A binder for this site has to cover exposed aromatic and aliphatic side chains while accommodating the amides and charges that lie right beside them. The surface is mostly helical, with loops at its edges, and belongs to a DinB-like domain-containing protein from Gammaproteobacteria bacterium RBG_16_66_13.

Target sequence: MSEASHLADALLGLYSAPDHGWFVPITVSTAGLEPEQAARVPSPRFNSVWGTVNHVRFWQEYGFFRLQGQEVDRVALGADDGWPPPPELPDRAAWETDLQRALDSNRSLADLVAAFRDSDLGEPYASGRPARYQLIQGIIAHNSYHSCEIISIRHMLGLWLERT

Starting minibinder, 84 residues: GFDLFGINQGVFAVVKDFRKLKAANPDLSDEELEELAKEQAKEAIKESSNGKYDDDDIEEVEGTDEFQAAFDQALANYSDNPDD

A model of the two together, with the target as the first chain:
């Protein structure tokens, strides 16, 4: 298997495959939340689960553009320093839409990553920027980091995930 | 307006396989293949939009700078892919 295919597999698995990797995937850490729960902030300087999902989506979409060699306007990706907010009036349809958009961006990014030759992975993703593999590895790690944040937010709110 | 990520994803989904499209259509010129790829990319954009875009919207999307930039970049990345 190529390095590109291994990176794509990690990107997919650590997002959505509960038995694939070491970390709780985002599809598991977000499971079973009502929209109002997802929008709750445990303290004024903390993120909501919903905001964290949108943040993960933002960086996956950013990666999708930059790995292809395209510039991207941060406003077009949902600005606010990479933290597109949940709606003021949370509802089921909006929550499910944002969950699906984040999942779709993970799948699209993985498909893009799998399409690289290994020789492309060592090249800067843009002039003066790190190598493509570094951006890809960064997004993979970022997703697991924020899945842990999501679990922590849930625990602060009393919305526990069942262990065992 | 048109969703920038959705345009790019739809274009990528089709153009990443441009050489398979060529192999499936051996009698088409390069220009005809590109037009076919554009039509398929528009359909992919429509399908991924979850009903946001109708047929009239999709006819307009091809004329946007966003579509043209995505399509040109994807062709540059995939039309000469050495793994055919």
């Amino acid at each position: 298997m190529s390095e590109a295919s291994h990176l794509a597999d990690a990107l997919l698995g650590l997002y959505s495959a509960p038995d694939h990797g070491w970390f709780v995937p985002i599809t598991v850490s977000t499971a079973g939340l009502e929209p109002e729960q997802a929008a709750r902030v445990p303290s004024p300087r903390f993120n909501s689960v919903w905001g964290t999902v949108n943040h993960v989506r933002f960086w996956q979409e950013y990666g999708f553009f930059r790995l292809q060699g395209q510039e991207v306007d941060r406003v077009a990706l949902g600005a606010d320093d990479g933290w597109p907010p949940p709606p003021e009036l949370p509802d089921r349809a909006a929550w499910e839409t944002d969950l699906q958009r984040a999942l779709d961006s993970n799948r699209s990014l993985a498909d893009l990553v799998a399409a690289f030759r290994d020789s492309d992975l060592g090249e800067p993703y843009a002039s003066g920027r790190p190598a493509r593999y570094q951006l890809i590895q960064g997004i993979i790690a970022h997703n697991s980091y924020h899945s842990c944040e999501i679990i922590s937010i849930r625990h602060m709110l009393g919305l526990w995930l069942e262990r065992t | 307006g048109f969703d920038l990520f959705g345009i790019n994803q739809g274009v990528f989904a089709v153009v990443k396989d441009f050489r398979k499209l060529k192999a499936a259509n051996p009698d088409l010129s390069d220009e005809e293949l590109e037009e076919l790829a554009k039509e398929q990319a528009k359909e992919a954009i429509k399908e991924s939009s979850n009903g946001k875009y109708d047929d009239d919207d999709i006819e307009e999307v091809e004329g946007t700078d966003e579509f043209q930039a995505a399509f040109d970049q994807a062709l540059a990345n995939y039309s000469d892919n050495p793994d055919d």

Nothing here is measured experimentally; structures and binding effects alike are computational predictions.

On the binder's first helix, Leu4, Phe5, Asn8, Gln9 and Phe12 gather around target Phe64 and Phe65. On its fourth helix, Gln73 and Asn77 hydrogen-bond to the backbone of target Gln68, and Pro82 in the tail rests on target Arg117. Each variant is made from the current lead, the best design so far, and every substitution is in the binder.

The first variant changes glutamine 9 to tyrosine and tyrosine 78 to proline. Gln9 lies against target Phe64, while Tyr78, on the fourth helix, grazes target Leu112 and Ala115. Predicted binding after these substitutions is weaker, and the binder cannot be placed reliably. Proline may disturb the helix, since it lacks a backbone amide hydrogen, but the two effects cannot be separated.

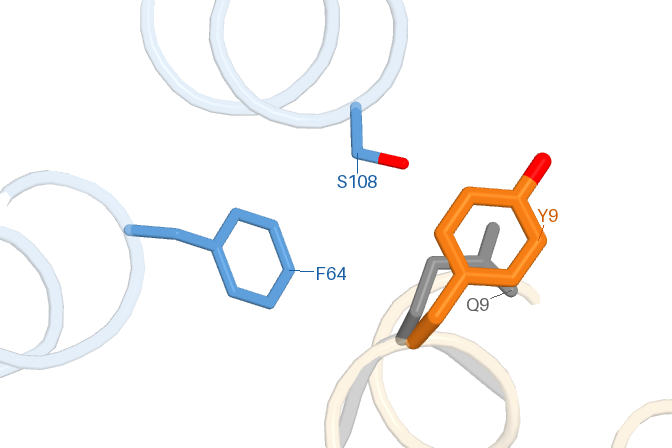
Glutamine 9 to tyrosine is overlaid on the earlier pose, with the old side chain gray, the new one orange, and target Phe64 and Ser108 blue. Each close-up shows one of several predicted models, with close polar atoms joined by dashes; the discussion ignores those that don't recur across predictions.

Next come asparagine 77 to glutamine and tyrosine 78 to asparagine. Asn77 bonds to the backbone of target Gln68, and Tyr78 just reaches target Leu112 and Ala115. The pair is predicted to underperform the current lead, with no dependable pose. A longer amide at 77 could misalign the hydrogen bond, and a small polar residue at 78 seems a poor partner for leucine and alanine.

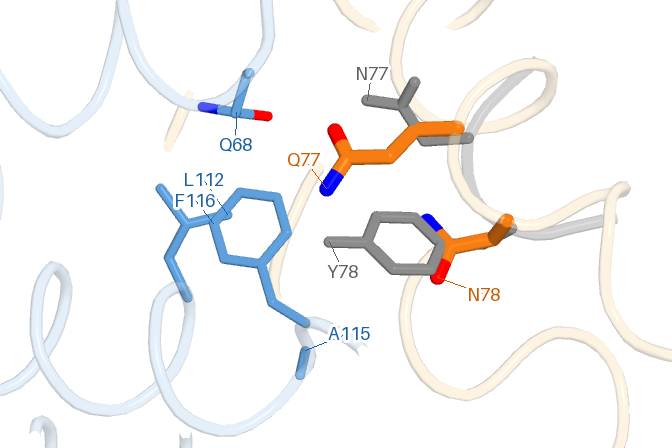
Asparagine 77 to glutamine and tyrosine 78 to asparagine are overlaid on the earlier pose beside target Gln68, Leu112, Ala115 and Phe116.

Phenylalanine 5 to leucine replaces a ring that touches target Glu61, Phe64, Phe65, Ser105 and Ser108. The modelled complex binds less tightly than the current lead, and its geometry is uncertain. Leucine is still hydrophobic, so I suspect this spot needs the breadth and flat face of the ring.

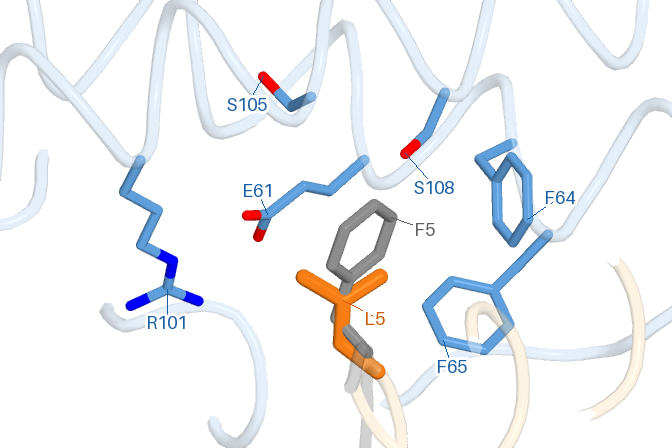
Phenylalanine 5 to leucine is shown among target Glu61, Phe64, Phe65, Ser105 and Ser108.

Another variant combines phenylalanine 12 to tyrosine with glutamine 73 to asparagine. Phe12 sits against target Phe64, Asp111, Leu112 and Ala115; Gln73 bonds to the backbone of target Gln68 and leans on target Gln70. Introduced into this binder, the combination is a predicted setback, leaving no trustworthy contacts to read. Either the added hydroxyl or the shortened amide could be responsible.

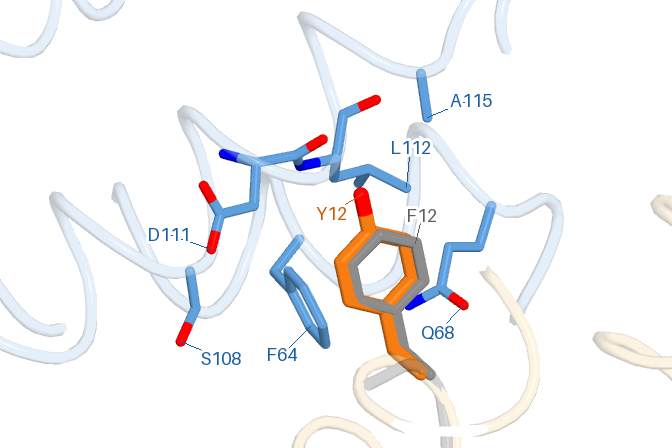
Phenylalanine 12 to tyrosine is superposed on the earlier pose near target Phe64, Asp111, Leu112 and Ala115.

Glutamine 9 to glutamate adds a negative charge, with little change of shape, to a side chain lying on target Phe64. Computed binding is weaker, and the pose is unresolved. A carboxylate is costly to strip of water, and it may also be repelled by nearby target acids such as Asp104.

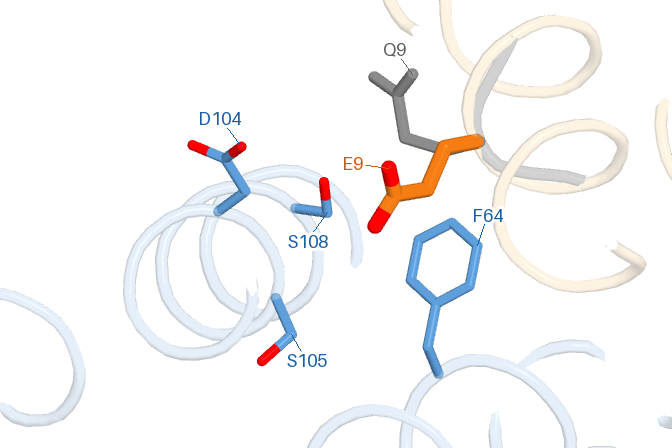
Glutamine 9 to glutamate is laid onto the earlier pose with target Phe64, Asp104, Ser105 and Ser108.

Alanine 69 to glutamate, on the fourth helix, arrives with asparagine 81 to arginine, in the tail. Neither original residue keeps a steady hold on the target. This set outperforms the starting design in the prediction and becomes the current lead. Arg81 hydrogen-bonds to the backbone of target Ala115 and lies along target Arg117, while Glu69 finds no lasting partner. Arginines can stack despite their like charges, so the new contacts plausibly outweigh the repulsion, although no variant isolates Arg81 from Glu69.

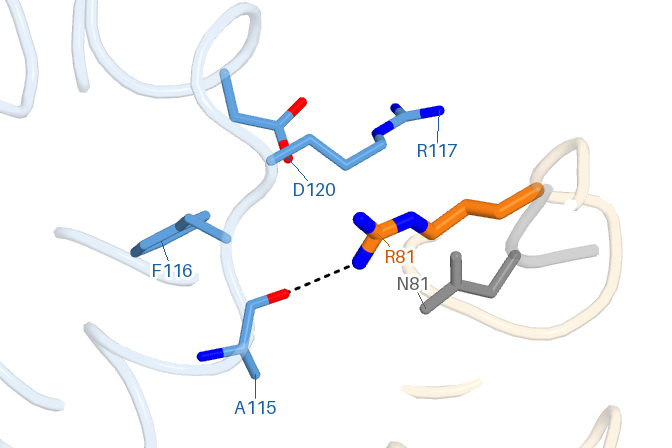
Asparagine 81 to arginine appears beside target Ala115, Phe116, Arg117 and Asp120.

Tyrosine 78 to phenylalanine removes the hydroxyl from the ring that skims target Leu112 and Ala115. The complex is predicted to bind more tightly, and the substitution is carried forward. Phe78 settles against target Leu112, Ala115 and Phe116, and binder Gln73 gains packing against target Gln68. Without a hydroxyl to keep solvated, the ring can probably move closer into this nonpolar patch.

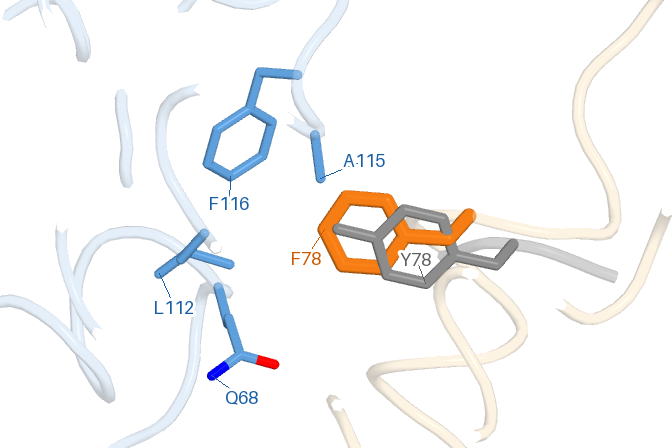
Tyrosine 78 to phenylalanine is drawn with target Gln68, Leu112, Ala115 and Phe116.

Asparagine 8 to threonine alters a residue that, in the current lead, touches target Phe64 and Phe65 and hydrogen-bonds to target Gln68 and Gln70. The change is a setback for modelled binding. Thr8 keeps both aromatic contacts but makes neither hydrogen bond, which suggests that its short hydroxyl cannot stand in for an amide bridging two partners.

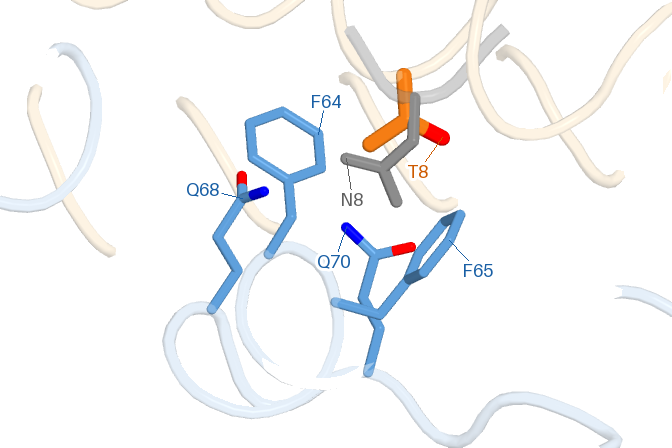
Asparagine 8 to threonine is shown with target Phe64, Phe65, Gln68 and Gln70.

Alanine 70 to glycine deletes a fourth-helix methyl group that only brushes target Gln70. Predicted binding afterward is far weaker. Gly70 still brushes that residue, but binder Gln73 loses its hydrogen bond and packing with target Gln68, while binder Asp84 picks up target Arg117. The direct contact explains little; more likely, glycine's flexibility loosens the helix and the way it sits on the target.

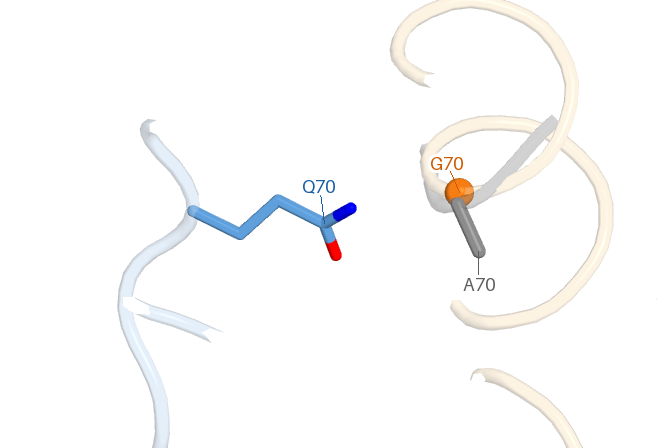
Alanine 70 to glycine is seen next to target Gln70.

Leucine 4 to valine shortens a first-helix side chain that rests on target Phe65. The variant is computed to outperform the current lead and replaces it. Val4 retains that contact and adds target Ala76. Valine is usually less comfortable in a helix than leucine, so the gain probably reflects a better fit of its compact, branched shape.

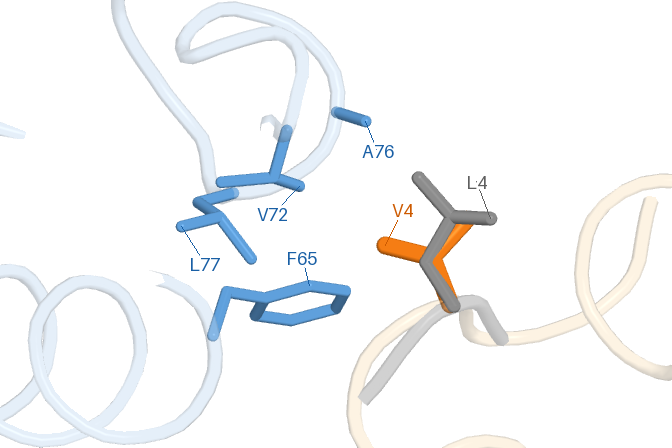
Leucine 4 to valine is drawn among target Phe65, Val72, Ala76 and Leu77.

Phenylalanine 5 to tyrosine is then paired with glutamine 73 to tyrosine. At this stage Phe5 contacts target Glu61, Phe64, Phe65 and Ser105, and Gln73 engages target Gln70 and the Gln68 backbone. The complex is expected to bind far less tightly, and no convincing pose emerges. A buried hydroxyl at 5 and excess bulk at 73 are both reasonable suspects.

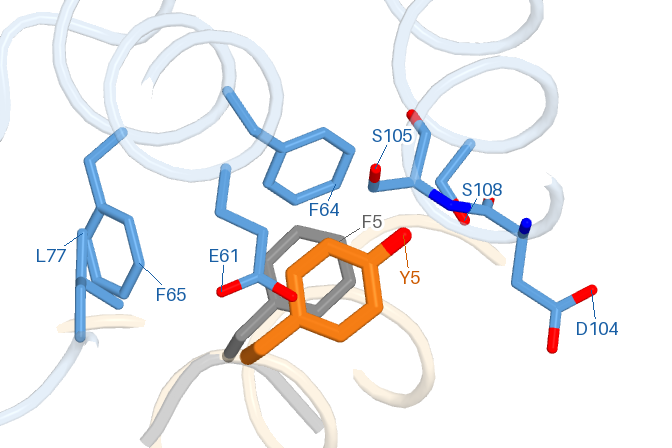
Phenylalanine 5 to tyrosine is overlaid on the earlier pose amid target Glu61, Phe64, Phe65 and Ser105.

Alanine 70 to serine comes with aspartate 84 to glutamate. Ala70 lightly touches target Gln70, and Asp84, at the binder's end, has no stable partner. Together they are roughly neutral for predicted binding, and neither is kept. Ser70 makes the same glancing contact and Glu84 stays free. Serine has the beta carbon that glycine lacks, which fits the idea that position 70 matters mainly to the helix backbone.

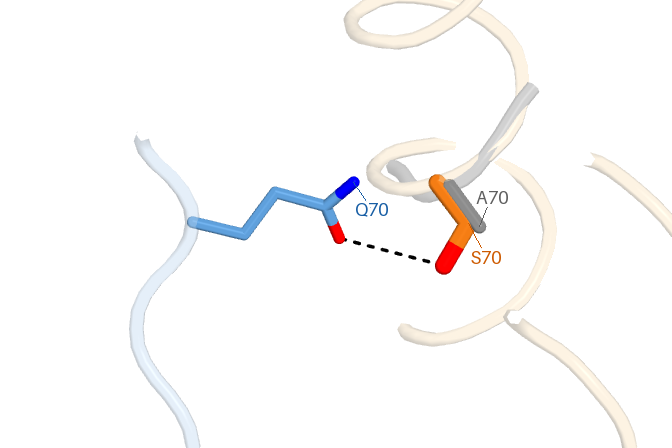
Alanine 70 to serine is shown beside target Gln70.

Phenylalanine 12 to tyrosine now appears alone, at the ring surrounded by target Phe64, Asp111, Leu112 and Ala115. Modelled binding is far weaker, and the binder has no well-defined placement. Here the hydroxyl is the only difference, so I infer that the site has no room for it or cannot repay its lost hydrogen bonds to water.

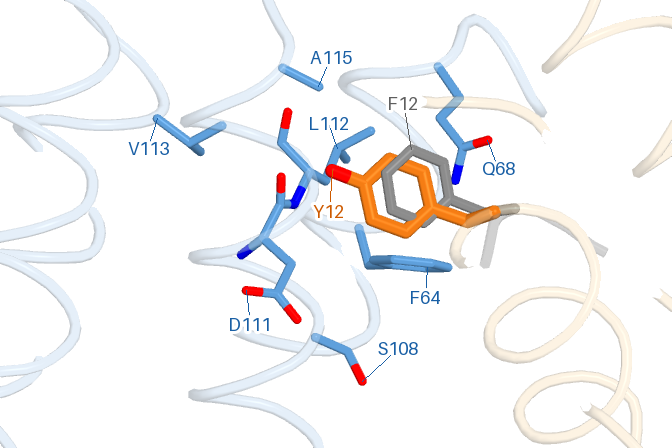
Phenylalanine 12 to tyrosine is drawn with target Phe64, Asp111, Leu112 and Ala115.

Phenylalanine 5 to leucine returns, this time next to binder Val4, with the original ring on target Glu61, Phe64, Phe65 and Ser105. It underperforms the current lead by a wide predicted margin, again without a reliable pose. The contacts gained elsewhere apparently cannot make up for this ring.

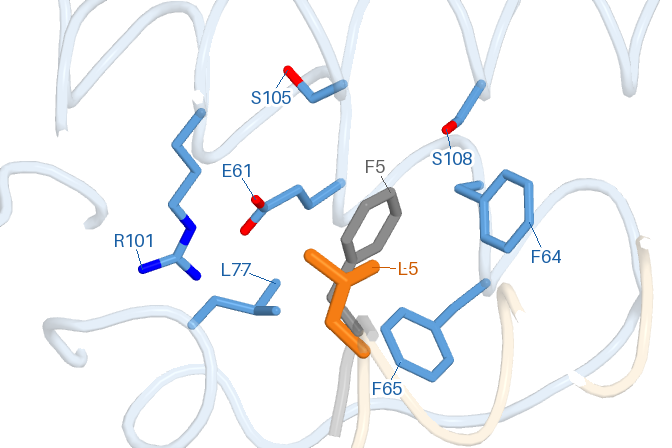
Phenylalanine 5 to leucine appears with target Glu61, Phe64, Phe65, Leu77 and Ser105.

Proline 82 to methionine changes a tail residue that by now only grazes target Arg117. The computed complex binds about as tightly as the current lead, which stays in place. Met82 makes no persistent contact, so the proline's light touch seems to contribute little.

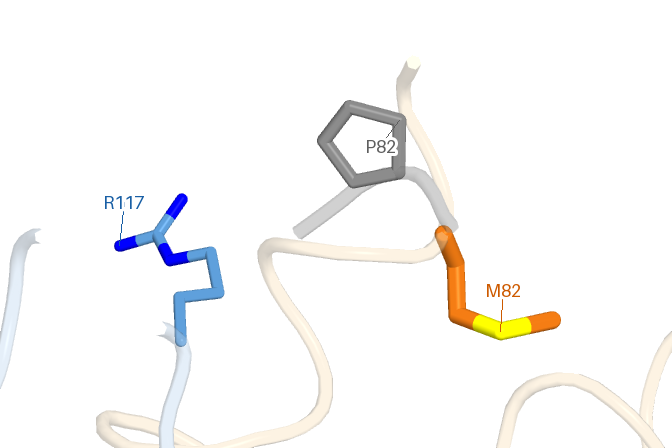
Proline 82 to methionine is seen near target Arg117.

The next variant joins aspartate 54 to threonine with glutamine 73 to alanine. Asp54 is a loop residue without a regular target contact, whereas Gln73 bonds to the backbone of target Gln68 and lies on target Gln70. Introduced together, they are a predicted improvement, and both enter the current lead. Ala73 keeps the Gln70 contact but gives up the hydrogen bond, and Thr54 remains unengaged. The contacts do not explain the gain. Alanine's preference for helices or the removal of a loop charge might, but neither is tested alone.

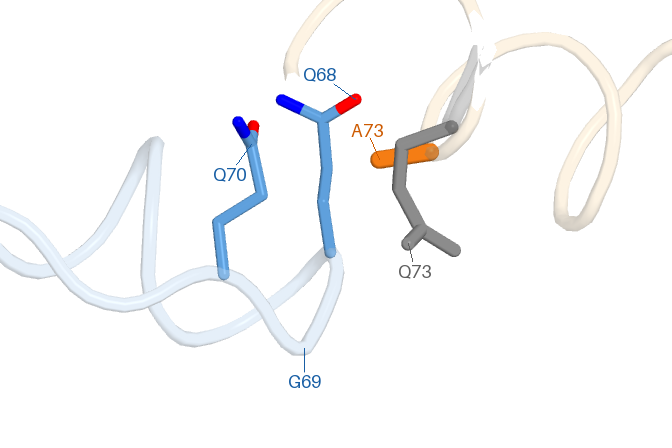
Glutamine 73 to alanine is shown against target Gln68, Gly69 and Gln70.

Glutamine 9 to arginine puts a long cation in place of the amide on target Phe64. Predicted binding is about the same, so Gln9 stays. Arg9 lies against target Ser108 instead, apparently an even trade. Given the glutamate result, this position may accept positive charge more readily than negative.

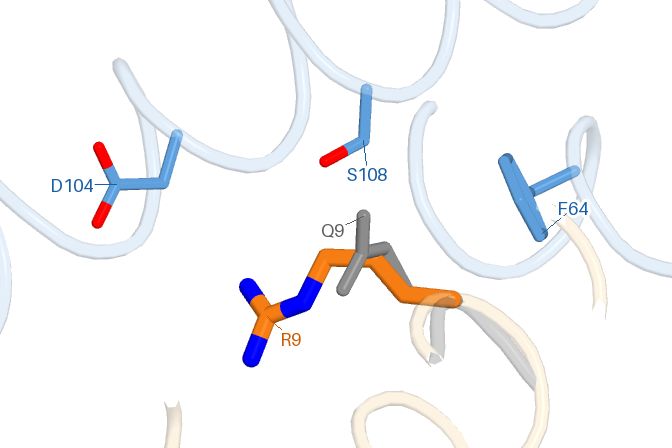
Glutamine 9 to arginine is drawn with target Phe64, Asp104 and Ser108.

Phenylalanine 12 to glutamate is combined with glutamate 69 to methionine. Phe12 covers target Phe64, Asp111, Leu112 and Ala115, while Glu69 now just reaches target Gln70. The set falls far below the current lead in the prediction, and its binding geometry cannot be trusted. Trading a ring for an acid among nonpolar groups and beside target Asp111 is the likelier cause, though Met69 may contribute.

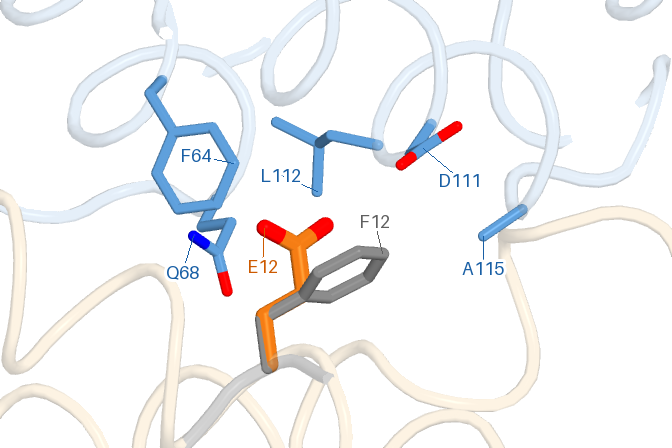
Phenylalanine 12 to glutamate is superposed on the earlier pose beside target Phe64, Asp111, Leu112 and Ala115.

The best design overall carries leucine 4 to valine, aspartate 54 to threonine, alanine 69 to glutamate, glutamine 73 to alanine, tyrosine 78 to phenylalanine and asparagine 81 to arginine. It is predicted to be far better than the start, and its interface is modelled with confidence.

Final sequence: GFDVFGINQGVFAVVKDFRKLKAANPDLSDEELEELAKEQAKEAIKESSNGKYTDDDIEEVEGTDEFQEAFDAALANFSDRPDD

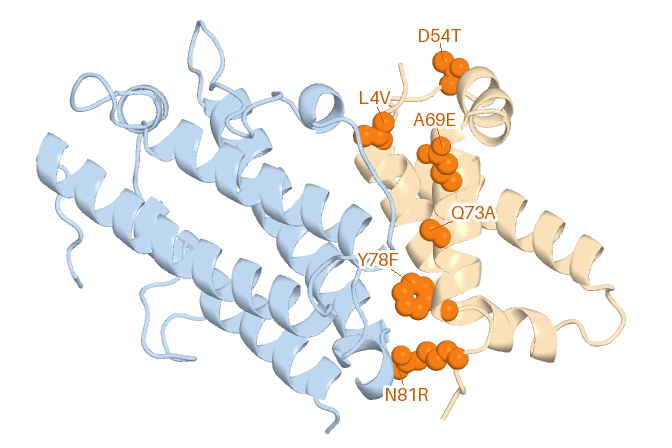
The whole final complex is shown with the target pale blue, the binder pale orange, and side chains that differ from the start as orange spheres.

Against this target, the predictions favor three plain phenylalanine rings on the binder: Phe5 against target Phe64 and Phe65, Phe12 against target Phe64, Leu112 and Ala115, and Phe78 against target Leu112, Ala115 and Phe116. A compact valine at 4 extends that nonpolar surface to target Ala76.

Around the rings, they favor polar groups with suitable reach. In the final model, binder Asn8 bridges target Gln68 and Gln70, binder Asn77 bonds to target Arg132 and the Gln68 backbone, and binder Arg81 bonds to the backbone of target Ala115 and Phe116. Small residues serve at 70 and 73, and the hydrogen bond from 73 appears dispensable. Position 9 takes glutamine or arginine, and 82 and 84 tolerate the changes tried.

The predictions argue against leucine at 5, a ring hydroxyl at 12 or 78, threonine at 8, glutamate at 9 and glycine at 70. Tyrosine at 5, glutamate at 12, and proline or asparagine at 78 also look unfavorable, though that evidence comes only from paired substitutions.